Engineer: The residue that stands out at this site is a phenylalanine, a large greasy side chain presented on a helix among polar and charged neighbours. The target is chorismate mutase from Sandaracinus amylolyticus, possibly one domain of it, and the binder is a nanobody.
Target sequence: MSTDSLAELRRRIDEADLALLEALAARRRAVLAIADVKRRHGIAVIQPDRFLALVNDRIATGLSLGLSPAFVQTLFERIHEQAIADQLGVVCSEERASK
Starting nanobody: QVQLVESGGGLVQTGGSLRLSCAASGRTFSLGVMGWFRQAPGKEREFVSSIRLSGGRTFYANSVKGRFTISRDNAKNTVYLQMNSLKAEDTAVYYCAASILRFTISGRSELYYYWGQGTQVTVSS

Folding the sequences together gives this model.
């Protein structure tokens, strides 16, 4: 059994972060494709019942992976907000609006 | 689930004042915007005012500018609508609404996730 150095453990974090960003990018591409479908069919950008169901499902999944419900809820609320902004063609105004 | 509870509605004479309150309770995730809409009998629901909970930036419909003031108490997850110089055309059911979105959504009602049950405001001559 090898002893993991701090540097090696930090490299594992860096790799996990890259995988996370890649998944978010793939998710964003799907969101934009969904936006096109919504426009063609006159479907509203936000669907509150869909949002609630999605967050509850992700909280349950996160629990099975050892993640805090509060953390997962906050995470997916912000992911959702970014997805709505992307669908509306709004630049990431959260960075600017918090000024 | 977020629940919005309005209070402060009632009957008032023209020129009078009322203060509406809306408290958000339930799930404690961040709300980005809270605001007020109103609907008079036989009319479409219309935007009255909103406030971004971060920074406190306010927005008003032209028909209420200078007469209505929205404010917030983030510690209590509550917003207030001070309504002065009330007119007959202000008679409506007033609905509190909230969104998790933190960017500008103005009066686009379709971007508000949560809605109160409404409180009646009646302005009599």
């Amino acid at each position: 059994m090898s002893t993991d150095s701090l540097a090696e453990l930090r490299r594992r974090i860096d790799e996990a972060d890259l995988a996370l960003l890649e998944a978010l990018a793939a998710r964003r591409r799907a969101v934009l494709a969904i936006a096109d479908v919504k426009r063609r069919h006159g479907i509203a950008v936000i669907q509150p019942d869909r949002f609630l169901a999605l967050v509850n499902d992700r909280i349950a999944t996160g629990l099975s992976l050892g993640l805090s419900p509060a953390f997962v809820q906050t995470l997916f609320e912000r992911i959702h907000e970014q997805a709505i902004a992307d669908q509306l063609g709004v630049v990431c105004s959260e960075e600017r609006a918090s000024k | 689930q977020v629940q919005l509870v309005e209070s402060g509605g009632g009957l008032v004479q023209t020129g009078g004042s009322l203060r509406l309150s809306c408290a958000a309770s339930g799930r404690t995730f961040s709300l980005g915007v809270m605001g007020w809409f109103r609907q008079a009998p036989g009319k479409e629901r219309e935007f009255v005012s909103s406030i971004r909970l971060s920074g406190g930036r306010t927005f008003y419909a032209n028909s209420v500018k200078g007469r209505f003031t929205i404010s917030r108490d983030n510690a209590k997850n509550t917003v207030y609508l001070q309504m002065n110089s009330l007119k007959a055309e202000d008679t409506a059911v007033y609905y509190c609404a909230a969104s998790i979105l933190r960017f500008t959504i103005s009066g686009r009602s379709e971007l508000y996730y949560y809605w109160g049950q409404g409180t009646q405001v009646t302005v009599s001559s």
Numbers simply count along each chain, so they are not a standard antibody scheme. What does the starting interface look like?

Analyst: Every structure here is a model, not a measurement, and each effect I report rests on the interface score a structure predictor gives. Real binding is unknown.

The phenylalanine is target Phe51. Binder Ile100 and Tyr113, both in CDR3, pack on it and on target His80, and Tyr113 also hydrogen-bonds to His80. Further along CDR3, Leu101 packs on target Glu81 and Ile84, Arg102 forms a salt bridge with Glu81, and Phe103 packs on Glu81 and Ala85. Leu111 covers target Ile46 and Leu88. From CDR1, Arg27 and Phe29 reach target Gln73.

Engineer: Take p.Arg27Thr/p.Arg108Phe/p.Tyr113Met first. What is being replaced?

Analyst: Arg27 packs on target Gln73, Arg108 in CDR3 only grazes Leu88, and Tyr113 packs on Ile46, Phe51 and His80 while hydrogen-bonding to His80. The triple design ranks far lower than the start, which remains the running best. The model places it too uncertainly to read new contacts. Methionine cannot replace tyrosine's hydrogen bond, which may contribute, but the three effects can't be separated.

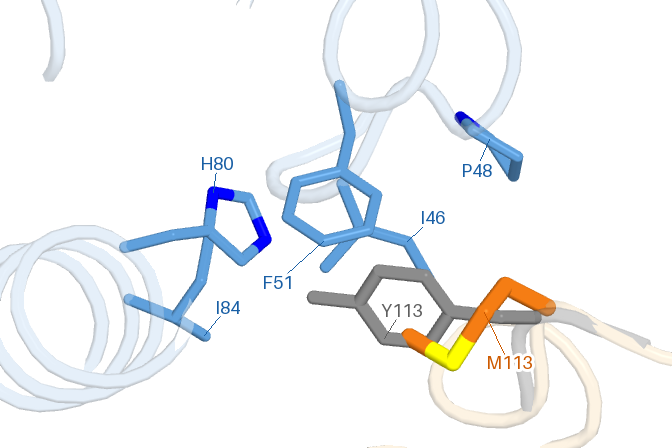
Old side chain in gray, new one in orange and target residues in blue: p.Tyr113Met laid onto the earlier design's pose, near Ile46, Phe51 and His80. The close-ups each come from a single predicted structure, whose polar contacts are dashed; the text goes by what most predictions agree on, which may be fewer bonds.

Engineer: Now a single substitution in CDR1, p.Ser30Ile.

Analyst: Ser30 sits at the edge, making slight contact with target Glu77 and Arg78. The isoleucine design comes out behind in the prediction, so the start is kept. Its pose is not reliable enough to list contacts. A plausible reason is that a greasy side chain gains little beside two charged residues.

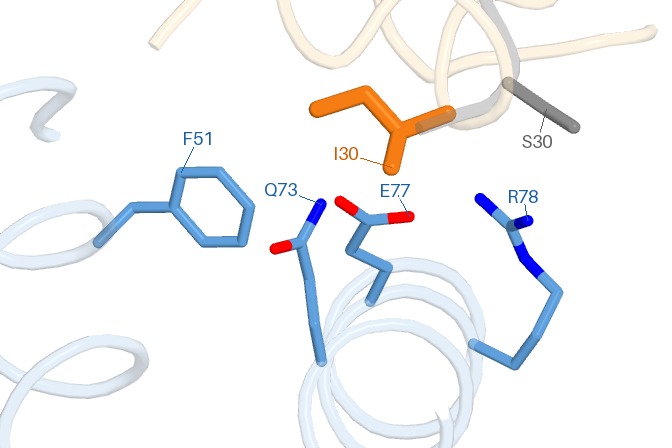
p.Ser30Ile laid onto the earlier design's pose, with target Phe51, Gln73, Glu77 and Arg78.

Engineer: And p.Phe103Leu/p.Tyr113Gly, both in CDR3?

Analyst: Phe103 packs on target Glu81 and Ala85; Tyr113 has its packing on Ile46, Phe51 and His80 plus the His80 hydrogen bond. Predicted affinity is lower, and the start stays in place. No dependable contacts emerge. Glycine has no side chain to fill tyrosine's place, which probably hurts, though leucine's share is unknown.

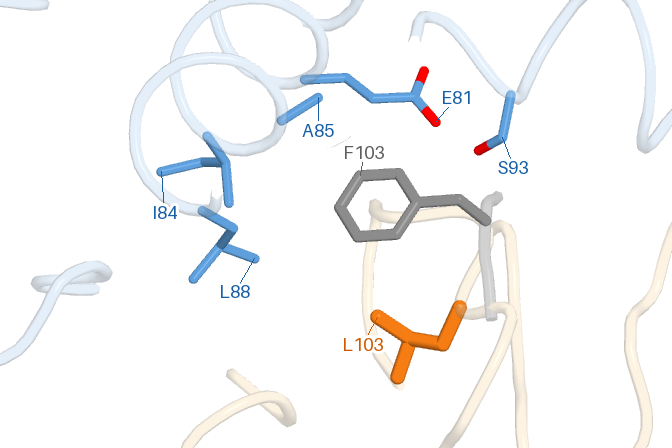
p.Phe103Leu laid onto the earlier design's pose, with target Glu81, Ile84, Ala85, Leu88 and Ser93.

Engineer: Consider p.Phe29Arg/p.Tyr112Val, one substitution in CDR1 and one in CDR3.

Analyst: Phe29 packs on target Gln73 and Glu77, while Tyr112 has no lasting contact. Predicted affinity is practically unchanged, and the start is still the running best. Arg29 settles on nothing in the target, Val112 just reaches Pro48, and binder Gln1 gains a hydrogen bond to Gln73. That new bond may offset the lost packing.

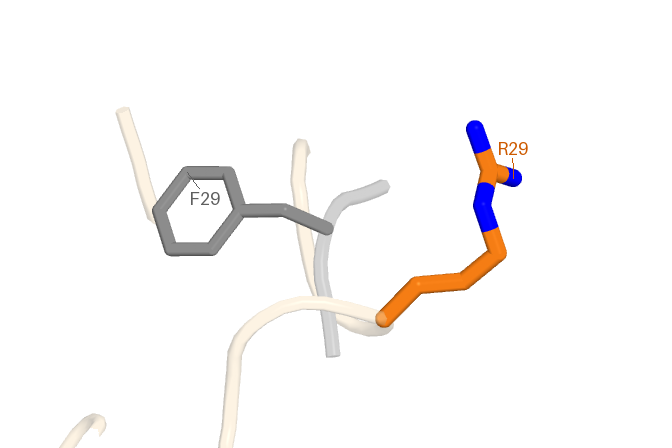
p.Phe29Arg, with the old binder laid onto the new pose; no target residue lies close enough to be drawn.

Engineer: What about p.Ser30Trp/p.Arg52Trp/p.Arg102Glu?

Analyst: Ser30 lightly touches target Glu77 and Arg78, and Arg52 in CDR2 touches nothing steadily. Arg102 does more: it packs on Arg78 and Glu81, forms a salt bridge with Glu81, and its backbone hydrogen-bonds there too, despite the like charge of nearby Arg78. The triple design ranks far lower and is not carried forward. The pose is too doubtful to interpret. Glutamate would put a negative charge near Glu81, a likely penalty, but two added tryptophans cloud the picture.

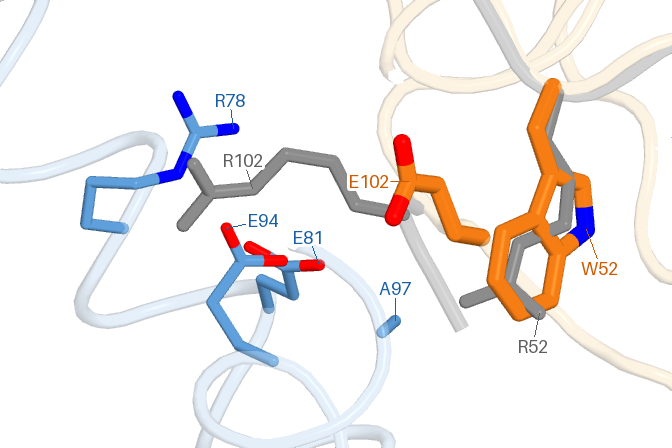
p.Arg102Glu and p.Arg52Trp laid onto the earlier design's pose, with target Arg78, Glu81, Glu94 and Ala97.

Engineer: Then p.Tyr114Trp, alone, near the end of CDR3.

Analyst: Tyr114 makes only slight contact with target Phe51. The tryptophan design ranks higher and becomes the running best. Trp114 touches Pro48 as well as Phe51, still lightly. Its larger aromatic surface probably suits this greasy patch.

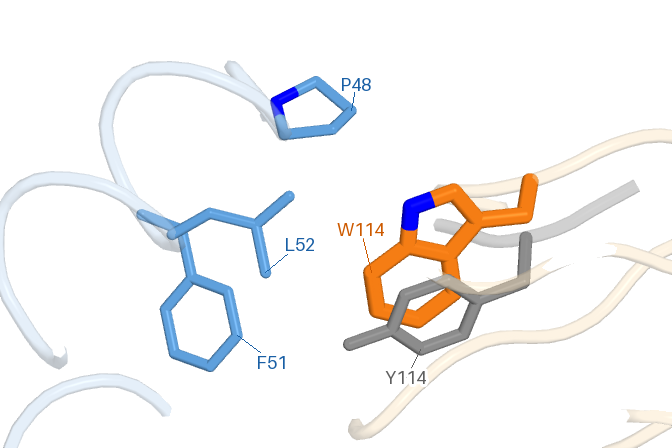
p.Tyr114Trp beside target Pro48, Phe51 and Leu52.

Engineer: On that background, p.Arg27Tyr/p.Ser30Ile in CDR1.

Analyst: Here Arg27 hydrogen-bonds to target Asn56 and Gln73, and Ser30 brushes Glu77 and Arg78. The pair is expected to enhance affinity, and it replaces the running best. The pose shifts. Tyr27 packs on Phe51, Leu52, Val55, Gln73 and Glu77 and hydrogen-bonds to the last two. Ile30 packs on Gln73 and Thr74, with a backbone hydrogen bond to Glu77. Val2 and Leu31 gain contacts, while Phe29 loses its packing. Tyrosine offers both an aromatic face and a polar group, which probably fits this mixed surface. Ile30 did not help alone in the starting design, but the pair does not show how the gain divides.

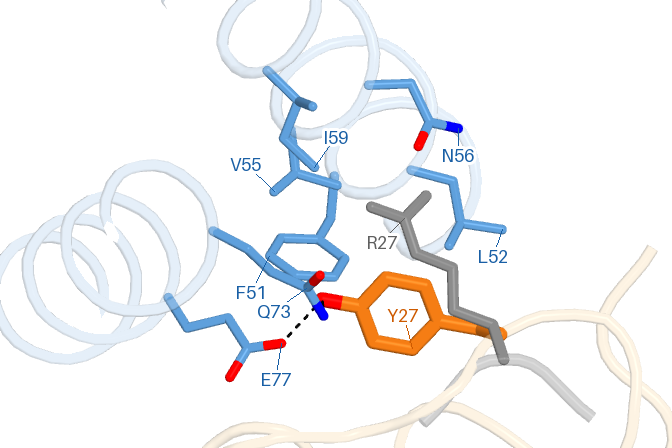
p.Arg27Tyr among target Phe51, Leu52, Val55, Asn56, Gln73 and Glu77.

Engineer: Next, p.Phe29Thr/p.Arg52Ala/p.Ile100Val.

Analyst: Phe29 now only skims target Glu77, Arg52 is still free of the target, and Ile100 packs on Phe51, Glu77 and His80. The design comes out far behind in the prediction, so the running best stands. Thr29 hydrogen-bonds to Gln73 and Val100 keeps only Phe51. Nearby, Tyr27 loses its hydrogen bond to Glu77, and Thr28 loses its backbone one to Gln73. The disturbed CDR1 contacts may explain the drop, but the source within the trio is unresolved.

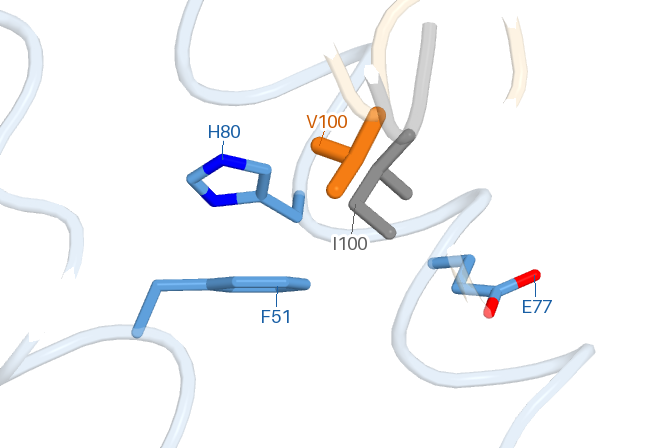
p.Ile100Val with target Phe51, Glu77 and His80.

Engineer: How does p.Arg102Asp/p.Arg108Trp/p.Tyr113Val compare?

Analyst: Arg102 holds target Glu81 by a salt bridge, packing and a backbone hydrogen bond. Arg108 just meets Cys92. Tyr113 packs on Ile46, Pro48, Phe51 and His80, with its hydrogen bond to His80. Predicted affinity is far lower, and nothing is carried forward. The new contacts can't be trusted. Aspartate facing Glu81 would bring like charges together, a probable cost, though valine and tryptophan may add their own.

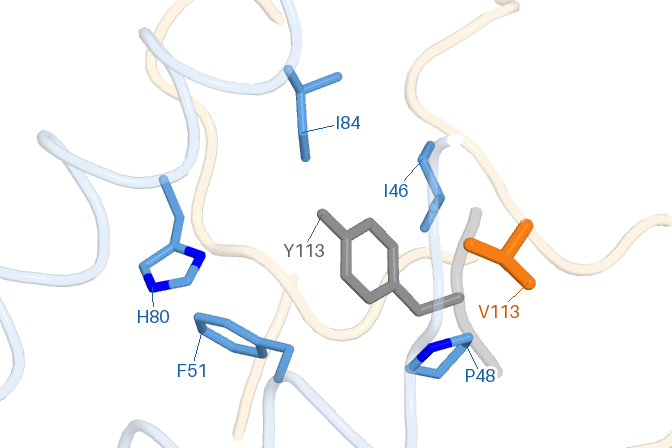
p.Tyr113Val with target Ile46, Pro48, Phe51, His80 and Ile84.

Engineer: Try p.Ile100Ala/p.Tyr113Phe, which trims one side chain and removes a hydroxyl from the other.

Analyst: Ile100 packs on target Phe51, Glu77 and His80; Tyr113 covers Ile46, Pro48, Phe51 and His80 and hydrogen-bonds to His80. The design ranks level with the running best, which is retained. Ala100 keeps Phe51 alone. Phe113 keeps all four packing partners without the hydrogen bond, so aromatic bulk seems to matter more here than the hydroxyl.

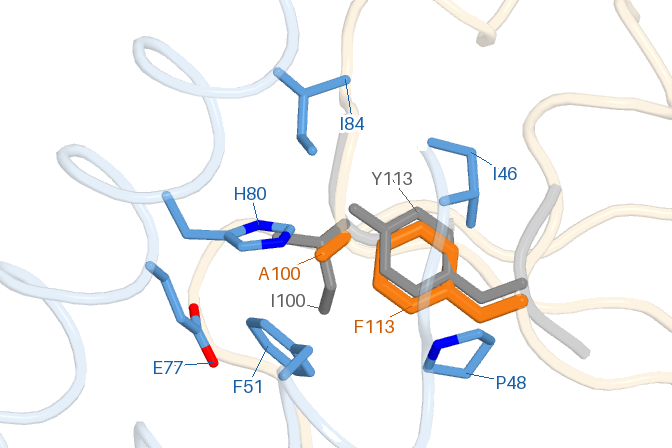
p.Tyr113Phe and p.Ile100Ala with target Ile46, Pro48, Phe51, Glu77, His80 and Ile84.

Engineer: And p.Ile100Val by itself?

Analyst: The same isoleucine is at stake, with its packing on target Phe51, Glu77 and His80. Predicted affinity barely moves, so the running best is unchanged. Val100 retains Phe51 only, and Leu111 drops its contact with Leu88. Valine is smaller but still greasy, probably enough for Phe51.

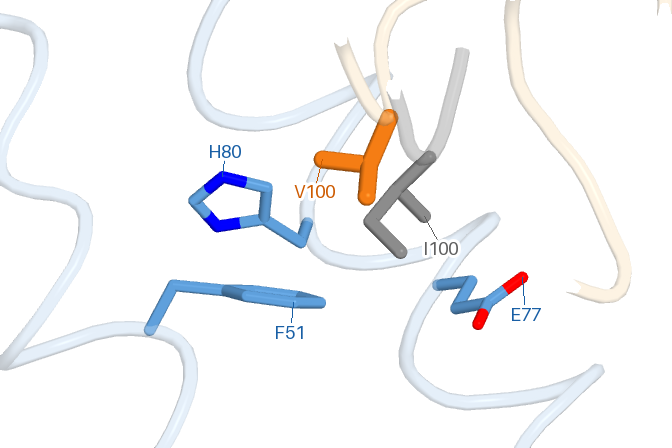
p.Ile100Val alone, with target Phe51, Glu77 and His80.

Engineer: Add a CDR1 substitution to that: p.Tyr27Phe/p.Ile100Val.

Analyst: Tyr27 packs on target Phe51, Leu52, Val55, Gln73 and Glu77 and hydrogen-bonds to Gln73 and Glu77; Ile100 is as before. The pair comes out about even in the prediction, and the running best holds its place. Phe27 still packs on Leu52, Val55 and Gln73 but loses both hydrogen bonds, and Val100 keeps Phe51. The remaining aromatic packing may make up for the missing polar contacts.

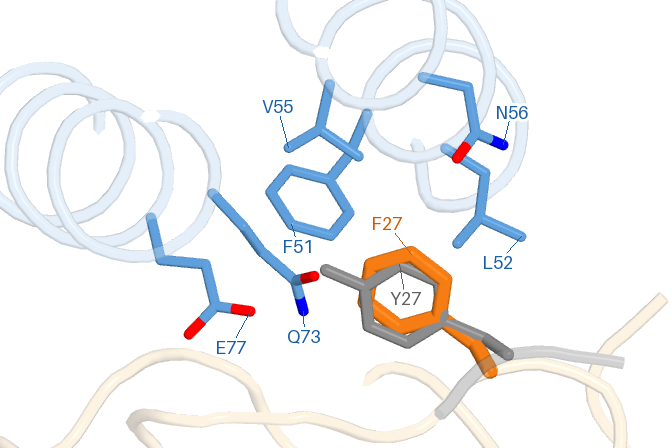
p.Tyr27Phe with target Phe51, Leu52, Val55, Asn56, Gln73 and Glu77.

Engineer: Now p.Phe103Asn/p.Tyr113His, in CDR3.

Analyst: Phe103 packs on target Glu81, Ala85 and Leu88, and Tyr113 has its four packing partners and the His80 hydrogen bond. The double design is expected to reduce affinity by a large margin and is dropped. Asn103 keeps only a light touch on Glu81. His113 holds Ile46 and Pro48 but loses Phe51 and His80. More polar side chains probably suit these greasy contacts poorly, though the two losses can't be weighed apart.

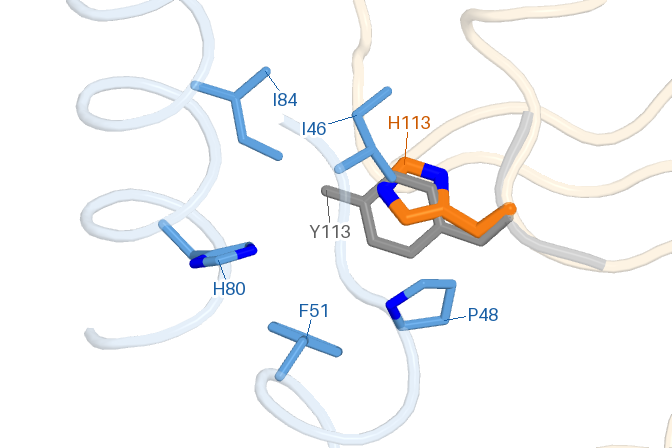
p.Tyr113His with target Ile46, Pro48, Phe51, His80 and Ile84.

Engineer: What of p.Ile100Val/p.Leu111Tyr/p.Tyr113Thr?

Analyst: Ile100 packs on target Phe51, Glu77 and His80, Leu111 on Ile46 and Leu88, and Tyr113 on its usual four residues, with the His80 hydrogen bond. This design ranks far lower, leaving the running best in place. Val100 keeps Phe51, Tyr111 keeps Leu88, and Thr113 reaches only Ile46 and Pro48. Valine alone was neutral, so the trouble likely involves one or both of the others; threonine's small size is a fair suspect.

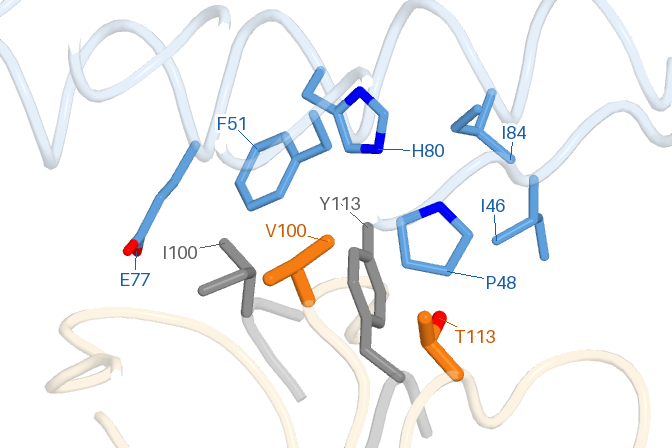
p.Tyr113Thr and p.Ile100Val with target Ile46, Pro48, Phe51, Glu77, His80 and Ile84.

Engineer: Back to CDR1, with one CDR3 change: p.Tyr27Arg/p.Ile30Phe/p.Trp114Tyr.

Analyst: Tyr27 has its broad packing and two hydrogen bonds, Ile30 packs on target Gln73 and Thr74 with a backbone hydrogen bond to Glu77, and Trp114 packs on Pro48, Phe51 and Leu52. Predicted affinity is far lower, and the running best survives. The placement is too uncertain for a contact list. Charged arginine is a poor match for the greasy surface under Tyr27, a possible factor among three.

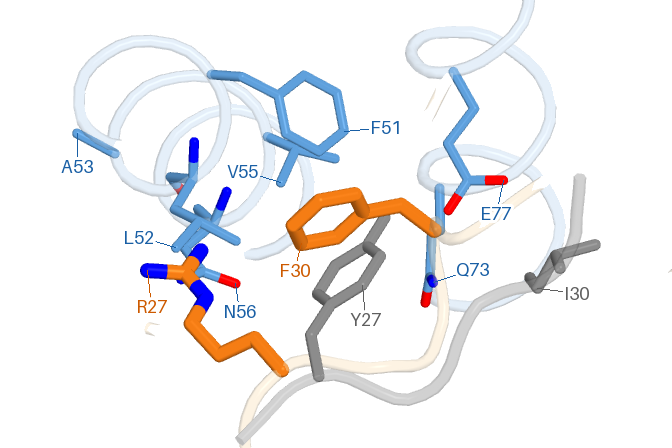
p.Tyr27Arg and p.Ile30Phe laid onto the earlier design's pose, with target Phe51, Leu52, Val55, Gln73 and Glu77.

Engineer: And p.Tyr27Arg/p.Leu101Ile?

Analyst: Tyr27 is the same broad CDR1 contact, and Leu101 packs on target Glu81 and Ile84. The design comes out far behind, so it is set aside. Again no pose is firm enough to read. Losing tyrosine's aromatic packing is a likely contributor, but the altered shape at 101 may matter too.

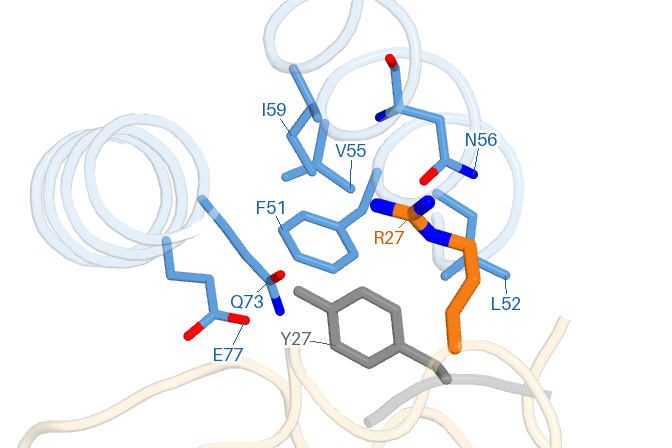
p.Tyr27Arg laid onto the earlier design's pose, with target Phe51, Leu52, Val55, Asn56, Gln73 and Glu77.

Engineer: Consider p.Leu31Phe/p.Leu111Ala/p.Tyr113Leu.

Analyst: Leu31 packs on target Thr74, Glu77 and Arg78 and makes a backbone hydrogen bond to Glu77. Leu111 covers Ile46 and Leu88, and Tyr113 has its four-residue contact and hydrogen bond. The triple design ranks far lower and is not kept. Its contacts can't be read with confidence. Leucine at 113 is greasy but not aromatic, which may be part of the cost.

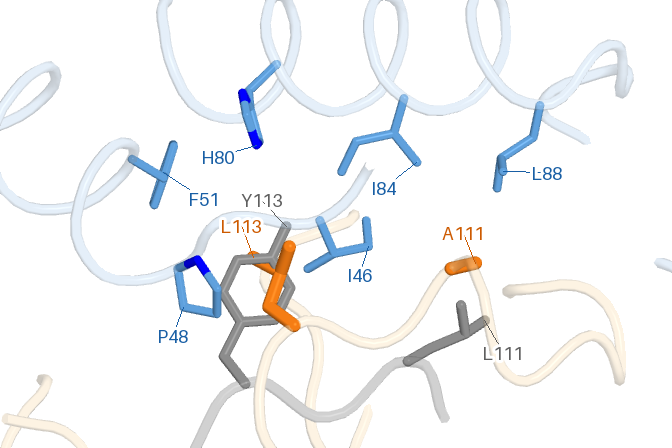
p.Tyr113Leu and p.Leu111Ala with target Ile46, Pro48, Phe51, His80 and Leu88.

Engineer: Then p.Phe29Thr, on its own.

Analyst: Phe29 merely grazes target Glu77 in the running best. Even so, the threonine design is expected to reduce affinity greatly, and the phenylalanine stays. The model offers no settled pose, and such a slight contact does not explain so large a drop.

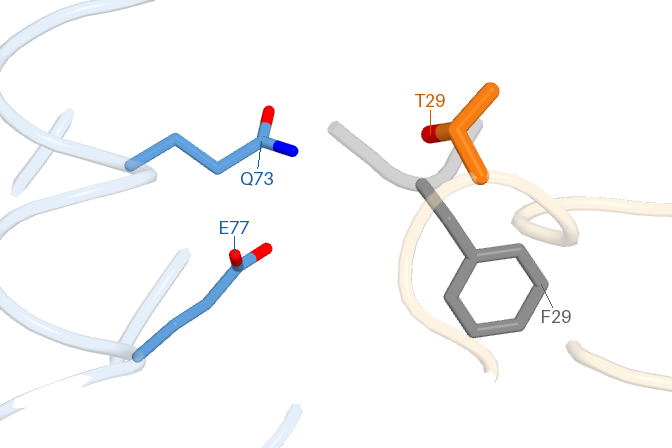
p.Phe29Thr with target Gln73 and Glu77.

Engineer: Finally for CDR2 and CDR3 together, p.Arg52Ala/p.Thr104Ala/p.Ser106Gly.

Analyst: None of Arg52, Thr104 and Ser106 has a steady contact with the target. The triple design ranks higher and becomes the running best. Ala52 and Ala104 still touch nothing steadily, and Gly106 only grazes Ala97. Ile100 loses Glu77, and Leu111 loses Ile46 and Leu88. The contacts don't account for the gain, and it can't be assigned to one substitution.

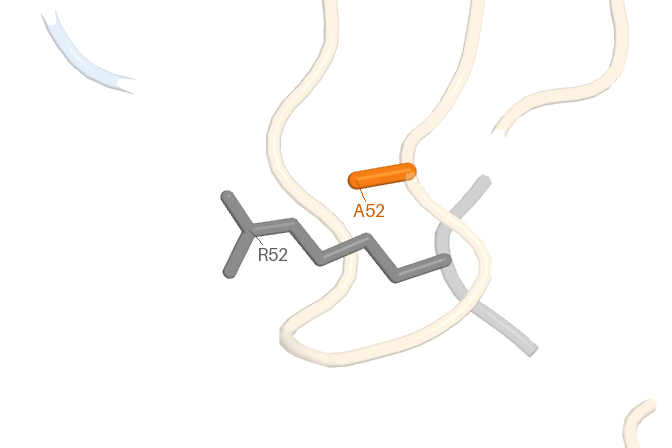
p.Arg52Ala, with no target residue close enough to be drawn.

Engineer: Which design is the overall best?

Analyst: That last one. It ranks far higher than the start, with moderate confidence in its modelled interface.
Best design: QVQLVESGGGLVQTGGSLRLSCAASGYTFILGVMGWFRQAPGKEREFVSSIALSGGRTFYANSVKGRFTISRDNAKNTVYLQMNSLKAEDTAVYYCAASILRFAIGGRSELYYWWGQGTQVTVSS

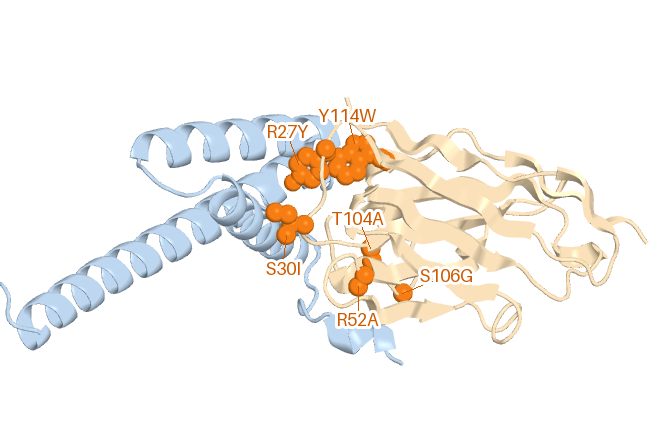
The whole complex, target in pale blue and binder in pale orange, with side chains that differ from the start as orange spheres.

Engineer: So what does this target want from a binder?

Analyst: The predictions favor a greasy, largely aromatic core around target Phe51. Position 113 calls for a large aromatic: tyrosine packs on Ile46, Pro48, Phe51 and His80, and phenylalanine held level when paired with Ala100. Methionine, glycine, valine, histidine, threonine and leucine all appeared in lower-ranked designs, though always with other substitutions. Tryptophan at 114 is favored over tyrosine by a direct comparison in the starting design.

At 27, tyrosine packs on Phe51 and Leu52 and hydrogen-bonds to Gln73 and Glu77. Phenylalanine was tolerated alongside Val100, while designs returning to arginine fell far behind, again in combinations. Isoleucine at 30 depends on context: it ranked lower alone in the start, yet belongs to the winning pair with Tyr27. Position 100 is forgiving, needing only a modest greasy side chain against Phe51.

On the charged side, the predictions favor keeping Arg102 opposite target Glu81; both designs with an acid there did badly, with other changes present. Phe103 packs on Glu81, Ala85, Val90 and Cys92, and its two replacements came in lower-ranked pairs, so keeping it is the cautious choice. Leu101 packs on Glu81 and Ile84, but its only replacement was tested alongside Arg27.

Keep Phe29 in the improved design, even though its contacts don't show why; arginine there was neutral in the start when paired with Val112. Above all, avoid small or polar replacements at 113 and negative charge facing Glu81. Residues away from the target deserve attention too, since the trio at 52, 104 and 106 raised the prediction with almost no direct contact.